A histidine flanked by a leucine and an asparagine marks the site, a largely hydrophobic stretch of β-strands on Nickel-responsive regulator 1 from unclassified Candidatus Nanohaloarchaea. The binder was a nanobody, numbered here sequentially along its chain. All structures and binding outcomes were computed, and none was measured.

Target sequence (possibly a single domain): MSVVSVSLNDKLLEDIDDFMDEQGFSGRSEVMRTAVRALLRDRKEISGLEGTVDAVIIVTHEDEDSGEIDDIQHDYQETIRTQLHNHMDEHKCLEVFMLHGEAEKVKELYNKFQASSKVEQAKIIVP

Starting nanobody: DVQLVESGGGLVQPGGSLRLSCAASESIFSTSIMAWYRQGPGEQRELVAVILESGYPAYADSVKGRFTISRDNAKNMVYLLMSNLRPEDTAVYYCNRALEEPWGQGTQVTVSS

The predicted pose of the binder on its target:
């Protein structure tokens, strides 16, 4: 078993501790292992997409981080057929992207949203 | 098996209003993102509005400010209130979980003077 150290901001650490208490995890390491497994599983689920596909990606982010969302999506304009936007509250935005195009482009876009520290949540829906 | 039945369409004059309804089985509503789509003559199906499990909505720019999506999870209903309708809103409207099959038959909305 390997031991590593990671750097987390205070708010995220508080959220992890709250989640741990609410869900009955025995410690932060267990929460982290579960989260990493879920992330890896999500990427495996889309790895089989091929050819031309339709998908919906849902992204939440803080209102002030819209520039990063715009930067990420810039290279995928030909794949994005529709973008819906709304404010969830004073601080959060909801983006919904309806995609049609090459599976590799869809996977790339989703993975970039998932990897961004400015994206609070990214979810993909495929047929 | 989930069944979705759209209703409430009809013929309406420009500037008019319609309320579309989508009835769904209990098994999908509290945990699902629901959407309205439309497909005009000779066009591809396009996403019009979505509503999250939490009740937060989002809209295509073409309908923002005119359409309102809402949900009633206790009744397994999703609604689309359409106001200030225009001829370009003419389409068959479909309700579904995002990209899920099968699609229902839809409900025809015709905006014509």
């Amino acid at each position: 078993m390997s031991v590593v150290s990671v750097s987390l901001n205070d708010k995220l650490l508080e959220d992890i501790d709250d989640f741990m208490d609410e869900q009955g995890f025995s410690g932060r390491s267990e929460v982290m292992r579960t989260a990493v497994r879920a992330l890896l599983r999500d990427r495996k689920e889309i790895s089989g997409l091929e050819g031309t596909v339709d998908a919906v990606i849902i992204v939440t982010h803080e209102d002030e981080d819209s520039g990063e969302i715009d930067d990420i999506q810039h290279d995928y304009q030909e794949t994005i057929r529709t973008q819906l936007h709304n404010h969830m509250d004073e601080h959060k935005c909801l983006e919904v992207f309806m995609l049609h195009g090459e599976a590799e482009k869809v996977k790339e876009l989703y993975n970039k949203f998932q990897a961004s520290s400015k994206v609070e949540q990214a979810k993909i829906i495929v047929p | 098996d989930v069944q979705l039945v759209e209703s409430g369409g009809g013929l309406v004059q420009p500037g008019g209003s319609l309320r579309l309804s989508c009835a769904a089985s209990e098994s999908i509503f509290s945990t699902s993102i629901m959407a309205w789509y439309r497909q005009g003559p000779g066009e591809q199906r396009e996403l019009v509005a979505v509503i999250l499990e939490s009740g937060y909505p989002a809209y295509a720019d073409s309908v923002k400010g005119r359409f309102t999506i809402s949900r009633d999870n206790a009744k397994n209903m999703v609604y689309l209130l359409m106001s200030n309708l225009r001829p370009e809103d003419t389409a068959v409207y479909y309700c579904n979980r995002a990209l899920e099959e099968p699609w229902g038959q839809g409900t025809q909305v015709t905006v014509s003077s």

In the starting model, the nanobody's CDR2 lay along target residues L84 to M88, while its framework residues Y37 and L47 touched target M98. Each variant was compared with the parent sequence, the best design up to that point.

## A58F and L99I

Swapping A58F in CDR2 and L99I in CDR3 was predicted to weaken binding. Binder A58 had rested against target L84, and binder L99 against target D54, A55 and V56. The variant could not be placed reliably, so any new contacts were unknown.

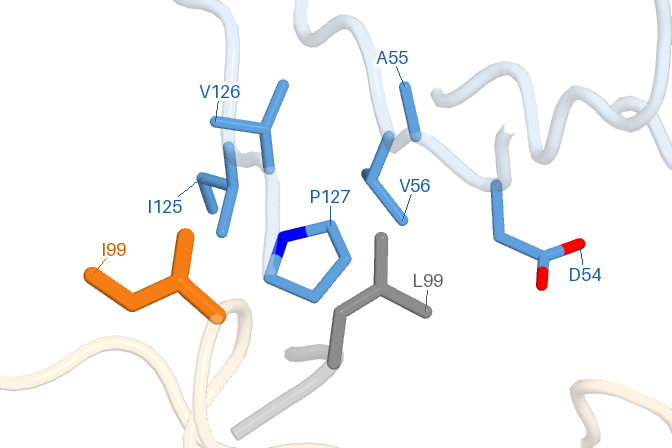
L99I, laid onto the parent's pose near target D54, A55 and V56, with the old side chain gray, the new one orange and target residues blue. Only one of the repeated predictions is pictured each time, with dashes for its possible hydrogen bonds; the discussion ignores those that don't recur across predictions.

## E53R and L99S

Predicted affinity fell with E53R and L99S. Binder E53, in CDR2, had formed a salt bridge with target K123, which a positively charged arginine could not replace. Serine also removed the hydrophobic bulk at binder position 99. Either could have mattered, but no dependable pose emerged.

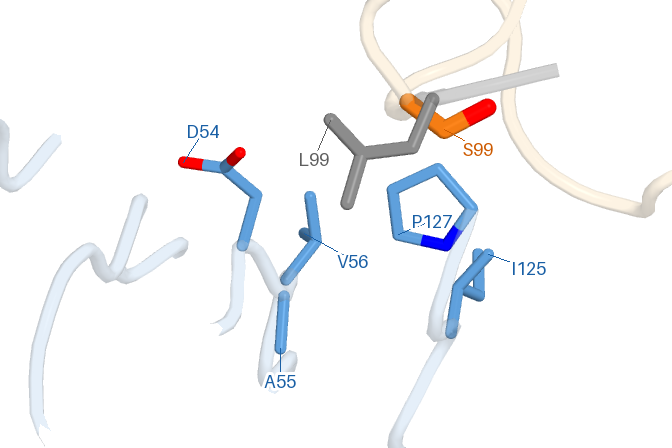
L99S beside target D54, A55, V56, I125 and P127.

## V50T and Y56F

The CDR2 pair V50T and Y56F came out behind in the prediction. Binder V50 had packed against target L84 and V96, a greasy setting for threonine's hydroxyl. Binder Y56 had leaned on target M88 and hydrogen-bonded to its backbone, and phenylalanine lacks a hydroxyl for such a bond. The new pose was uncertain.

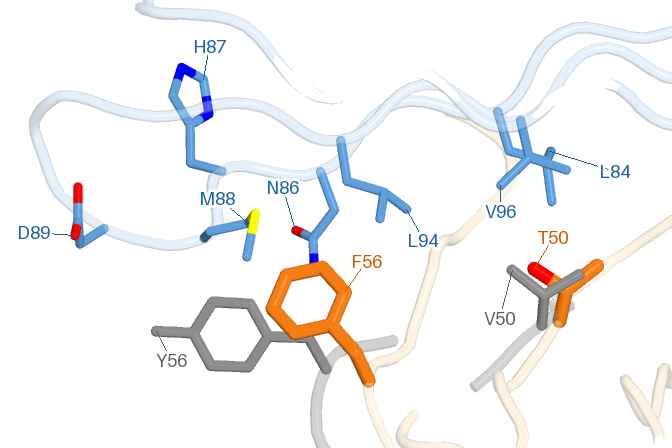
Y56F and V50T with target L84, M88, L94 and V96.

## P57T and Y59H

Together, P57T and Y59H in CDR2 were predicted to improve binding. Threonine kept proline's backbone hydrogen bond to target N86, and histidine, like tyrosine, only grazed target L84 and H85. These unchanged contacts did not explain the gain. Both swaps entered the parent sequence.

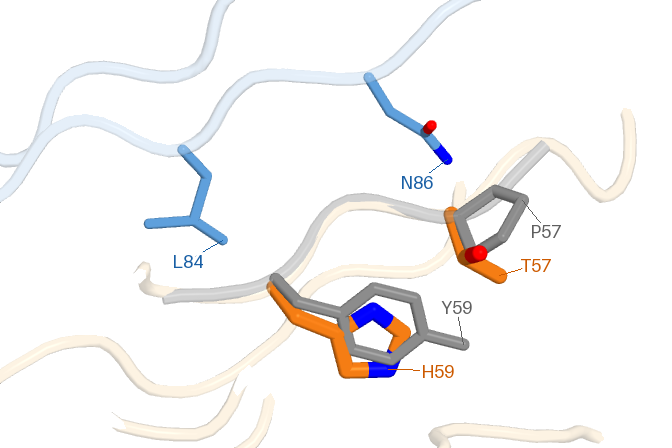
P57T and Y59H near target L84 and N86.

## A58L

On its own, A58L was predicted to impair binding severely. Alanine's methyl group had sat against target L84, whereas leucine left the nanobody without a credible pose. Since both residues are hydrophobic, the likely problem was too little room.

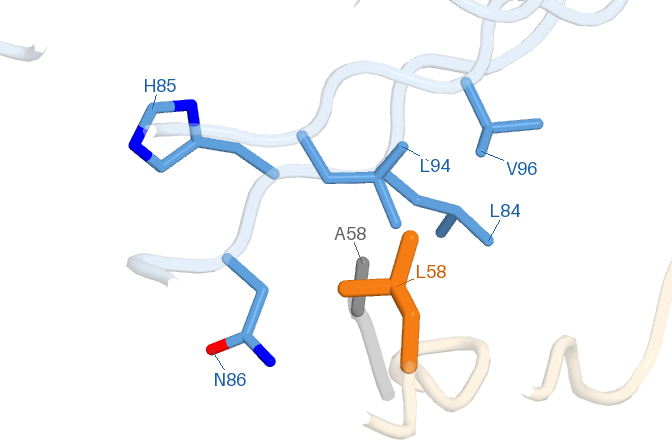
A58L among target L84, H85, N86, L94 and V96.

## I33F and Y56I

With I33F and Y56I, predicted affinity fell. Binder I33, in CDR1, had contacted target I58, and binder Y56 had supplied packing and a hydrogen bond at target M88. One swap added an aromatic ring and the other removed one, but the model was too uncertain to show which mattered.

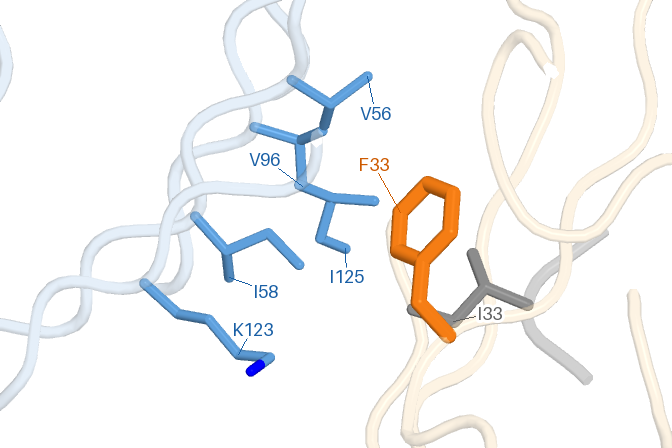
I33F near target V56, I58 and I125.

## A98V

The single CDR3 swap A98V was predicted to strengthen binding. Alanine had touched target I125, while valine reached target V56. Binder I33 picked up target I125 and binder L99 gained target V126, although binder Y56 lost its hydrogen bond to the backbone of target M88. The larger side chain probably filled this hydrophobic corner better, and it was carried forward.

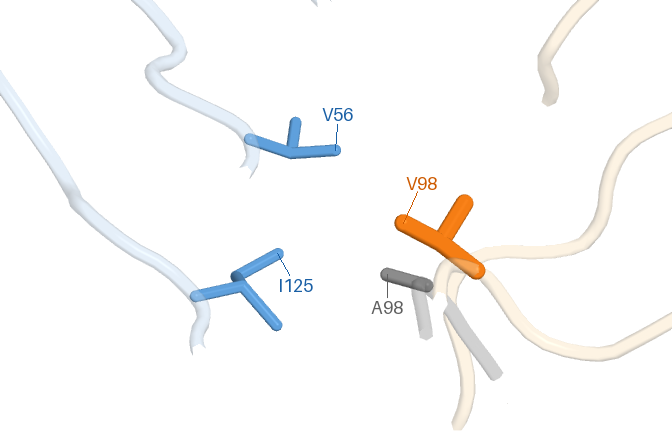
A98V with target V56 and I125.

## S54D and H59Y

Combining S54D with H59Y, which restored the original tyrosine, put the variant far ahead in the prediction. Binder position 54, in CDR2, had no consistent target contact before or after. Where histidine had only brushed the target, binder Y59 packed against target N86 and formed a backbone-to-backbone hydrogen bond with target H85.

Nearby, binder T57 added a hydrogen bond to target N86, and binder A58 gained target H85 and L94. Binder I33 lost its packing with target I125, as did binder V50 with target V96. CDR2 seemed to settle closer to the strand, but tyrosine had made no such contacts in the starting design, so it could not take sole credit. Both swaps joined the parent sequence.

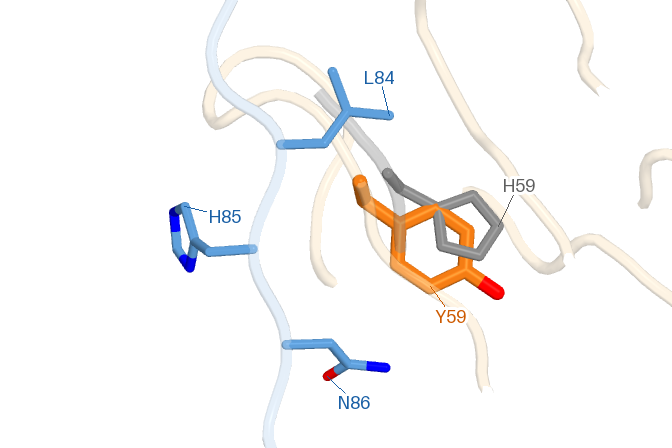
H59Y alongside target L84, H85 and N86.

## V50I and A58D

Predicted affinity dropped sharply with V50I and A58D, and no reliable pose remained. Binder V50 had touched target L84, and binder A58 had nestled among target L84, H85 and L94. Aspartate would bring bulk and charge into that close space, though isoleucine's extra carbon could also have crowded it.

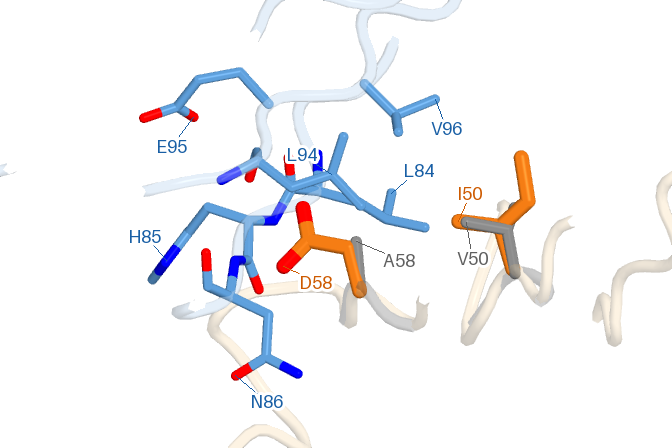
A58D and V50I, laid onto the parent's pose near target L84, H85, L94 and V96.

## L99F

L99F alone was predicted to weaken binding greatly. By now, the leucine contacted target A55, V56, M98, I125, V126 and P127. Phenylalanine kept A55, V56 and P127 and added D54, but lost the rest. Binder A60 gained a contact with target L84, evidently without compensating. The flat ring apparently fitted this pocket less well than leucine's branched tip.

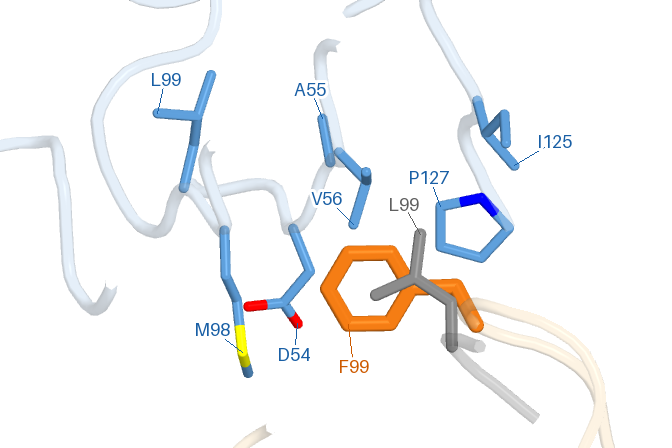
L99F among target D54, A55, V56, M98, I125 and P127.

## Y59T

The Y59T variant came out behind in the prediction. Threonine preserved the backbone hydrogen bond with target H85 but lost the packing against target N86. Binder K64, in the framework, also lost its hydrogen bond to H85 and its packing against both residues, while binder V50 regained target V96. This suggested that tyrosine's side chain helped organize the contacts around it.

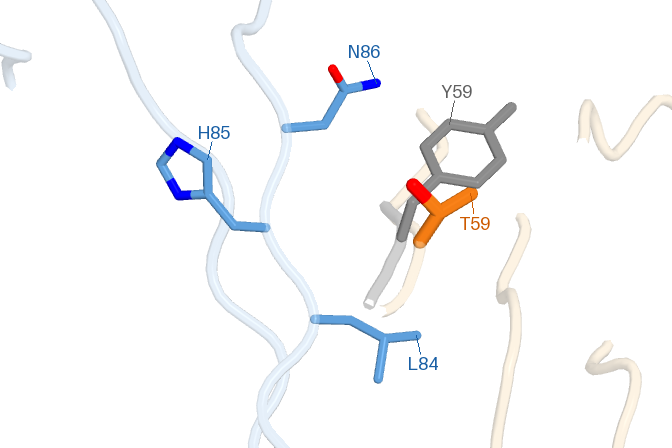
Y59T next to target L84, H85 and N86.

## T57S and L99A

A large fall in predicted affinity followed T57S and L99A. Serine retained the backbone hydrogen bond to target N86 but not threonine's additional bond to that residue. Of leucine's contacts, alanine kept only target I125. Both regions gave up interactions, so neither swap could be singled out.

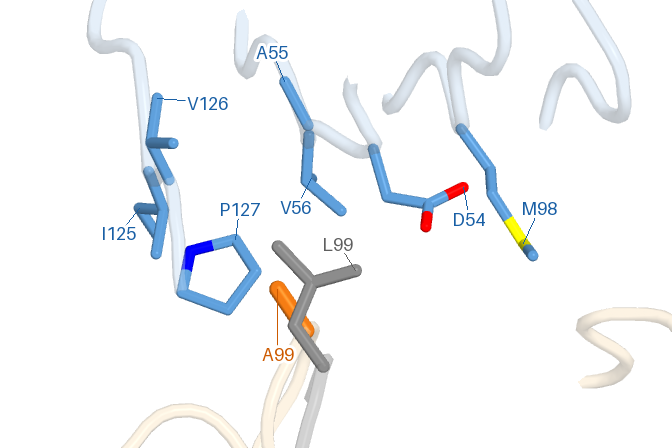
L99A with target A55, V56, M98, I125, V126 and P127.

## Y56W and A58S

Y56W with A58S was predicted to impair binding heavily. Tryptophan enlarged the ring that had rested on target M88, and serine added a hydroxyl where alanine had met target L84, H85 and L94. Crowding or an unpaired polar group was plausible, but the pose was too doubtful to tell.

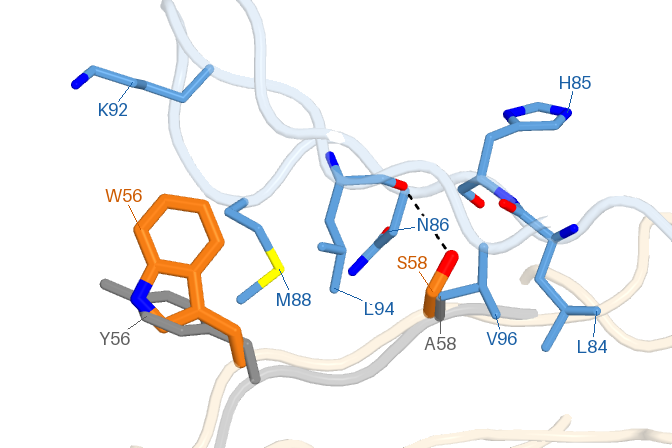
A58S and Y56W near target L84, H85, M88 and L94.

## L52Y and Y59L

The prediction placed L52Y with Y59L far behind the parent sequence. Binder L52, in CDR2, had packed against target L94, and binder Y59 had engaged target H85 and N86. Tyrosine may have been too large at the first position, or leucine a poor substitute for the ring at the second. No trustworthy pose was found.

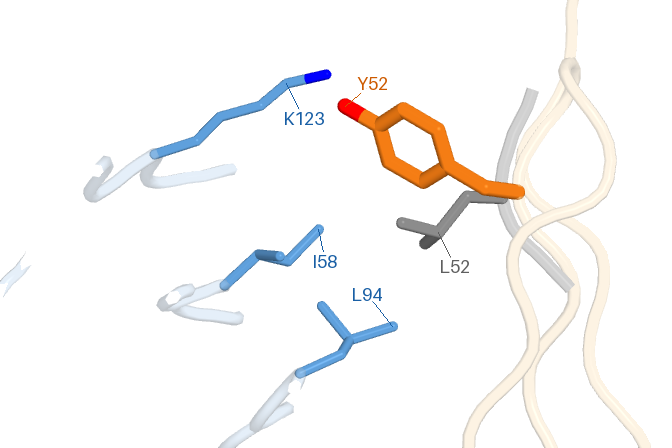
L52Y, laid onto the parent's pose near target I58, L94 and K123.

## V98L and L99A

Swapping V98L and L99A was predicted to weaken binding. Leucine at binder position 98 still touched target V56, but the neighboring alanine reached only target P127. In the framework, binder D61 lost a hydrogen bond to target H85, and binder K64 stopped packing against it. Moving leucine one position along apparently did not refill the pocket.

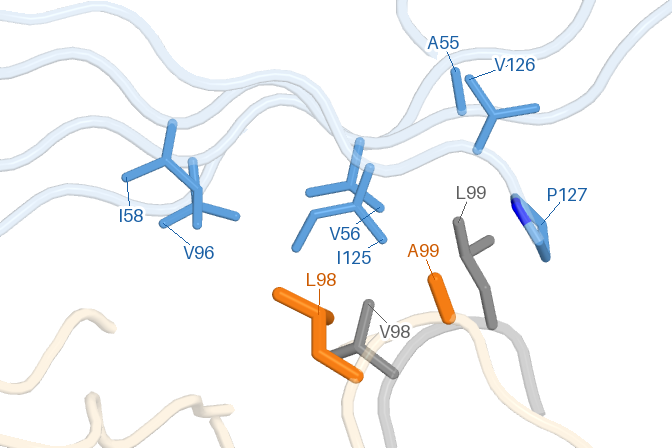
L99A and V98L beside target V56, I125, V126 and P127.

## I33V and L99G

Predicted affinity fell steeply with I33V and L99G. Valine packed against target I58 and I125, which isoleucine had only skimmed, but glycine hardly reached target V56, M98 and P127. Binder V50 regained target V96, and binder K64 bonded to the backbone of target H85. However, binder A58 lost H85, and binder Y59 lost both its H85 bond and its N86 packing. Emptying the CDR3 pocket may have shifted CDR2 too, though the paired swaps left this unproven.

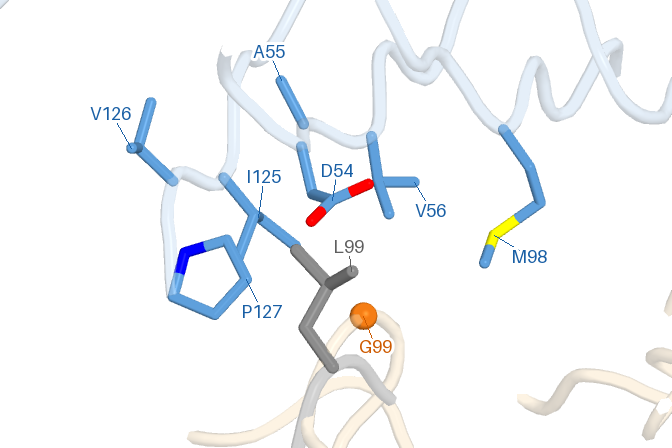
L99G with target V56, M98, I125, V126 and P127.

## The resulting design

The best design carried S54D, P57T and A98V. It came out far ahead of the start in the prediction, with a confidently modelled interface.

Final nanobody: DVQLVESGGGLVQPGGSLRLSCAASESIFSTSIMAWYRQGPGEQRELVAVILEDGYTAYADSVKGRFTISRDNAKNMVYLLMSNLRPEDTAVYYCNRVLEEPWGQGTQVTVSS

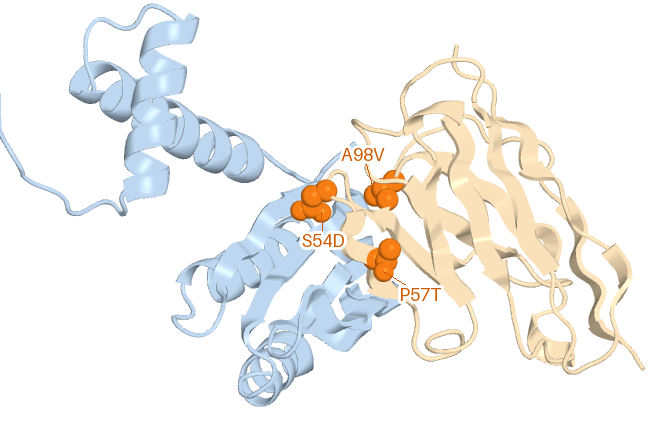
The whole final complex, with the target pale blue, the binder pale orange and side chains that differ from the start as orange spheres.

Against this target, the predictions favored closely fitted hydrophobic side chains in CDR3. Valine outperformed alanine at binder position 98, and leucine at 99 filled the pocket between target V56, M98 and the C-terminal residues. Every variant replacing that leucine fell behind, although only phenylalanine was tested alone.

Along target L84 to N86, they favored a small alanine at binder position 58 and a tyrosine at 59, with T57, D61 and K64 supplying hydrogen bonds. Binder Y37, L47, V50, L52 and Y56 covered the surrounding hydrophobic surface, and E53 paired with target K123, but none of these was tested in isolation. The clearest things to avoid, by these predictions, were extra bulk at binder position 58, loss of the tyrosine at 59 in the final setting, and an aromatic or very small residue at 99.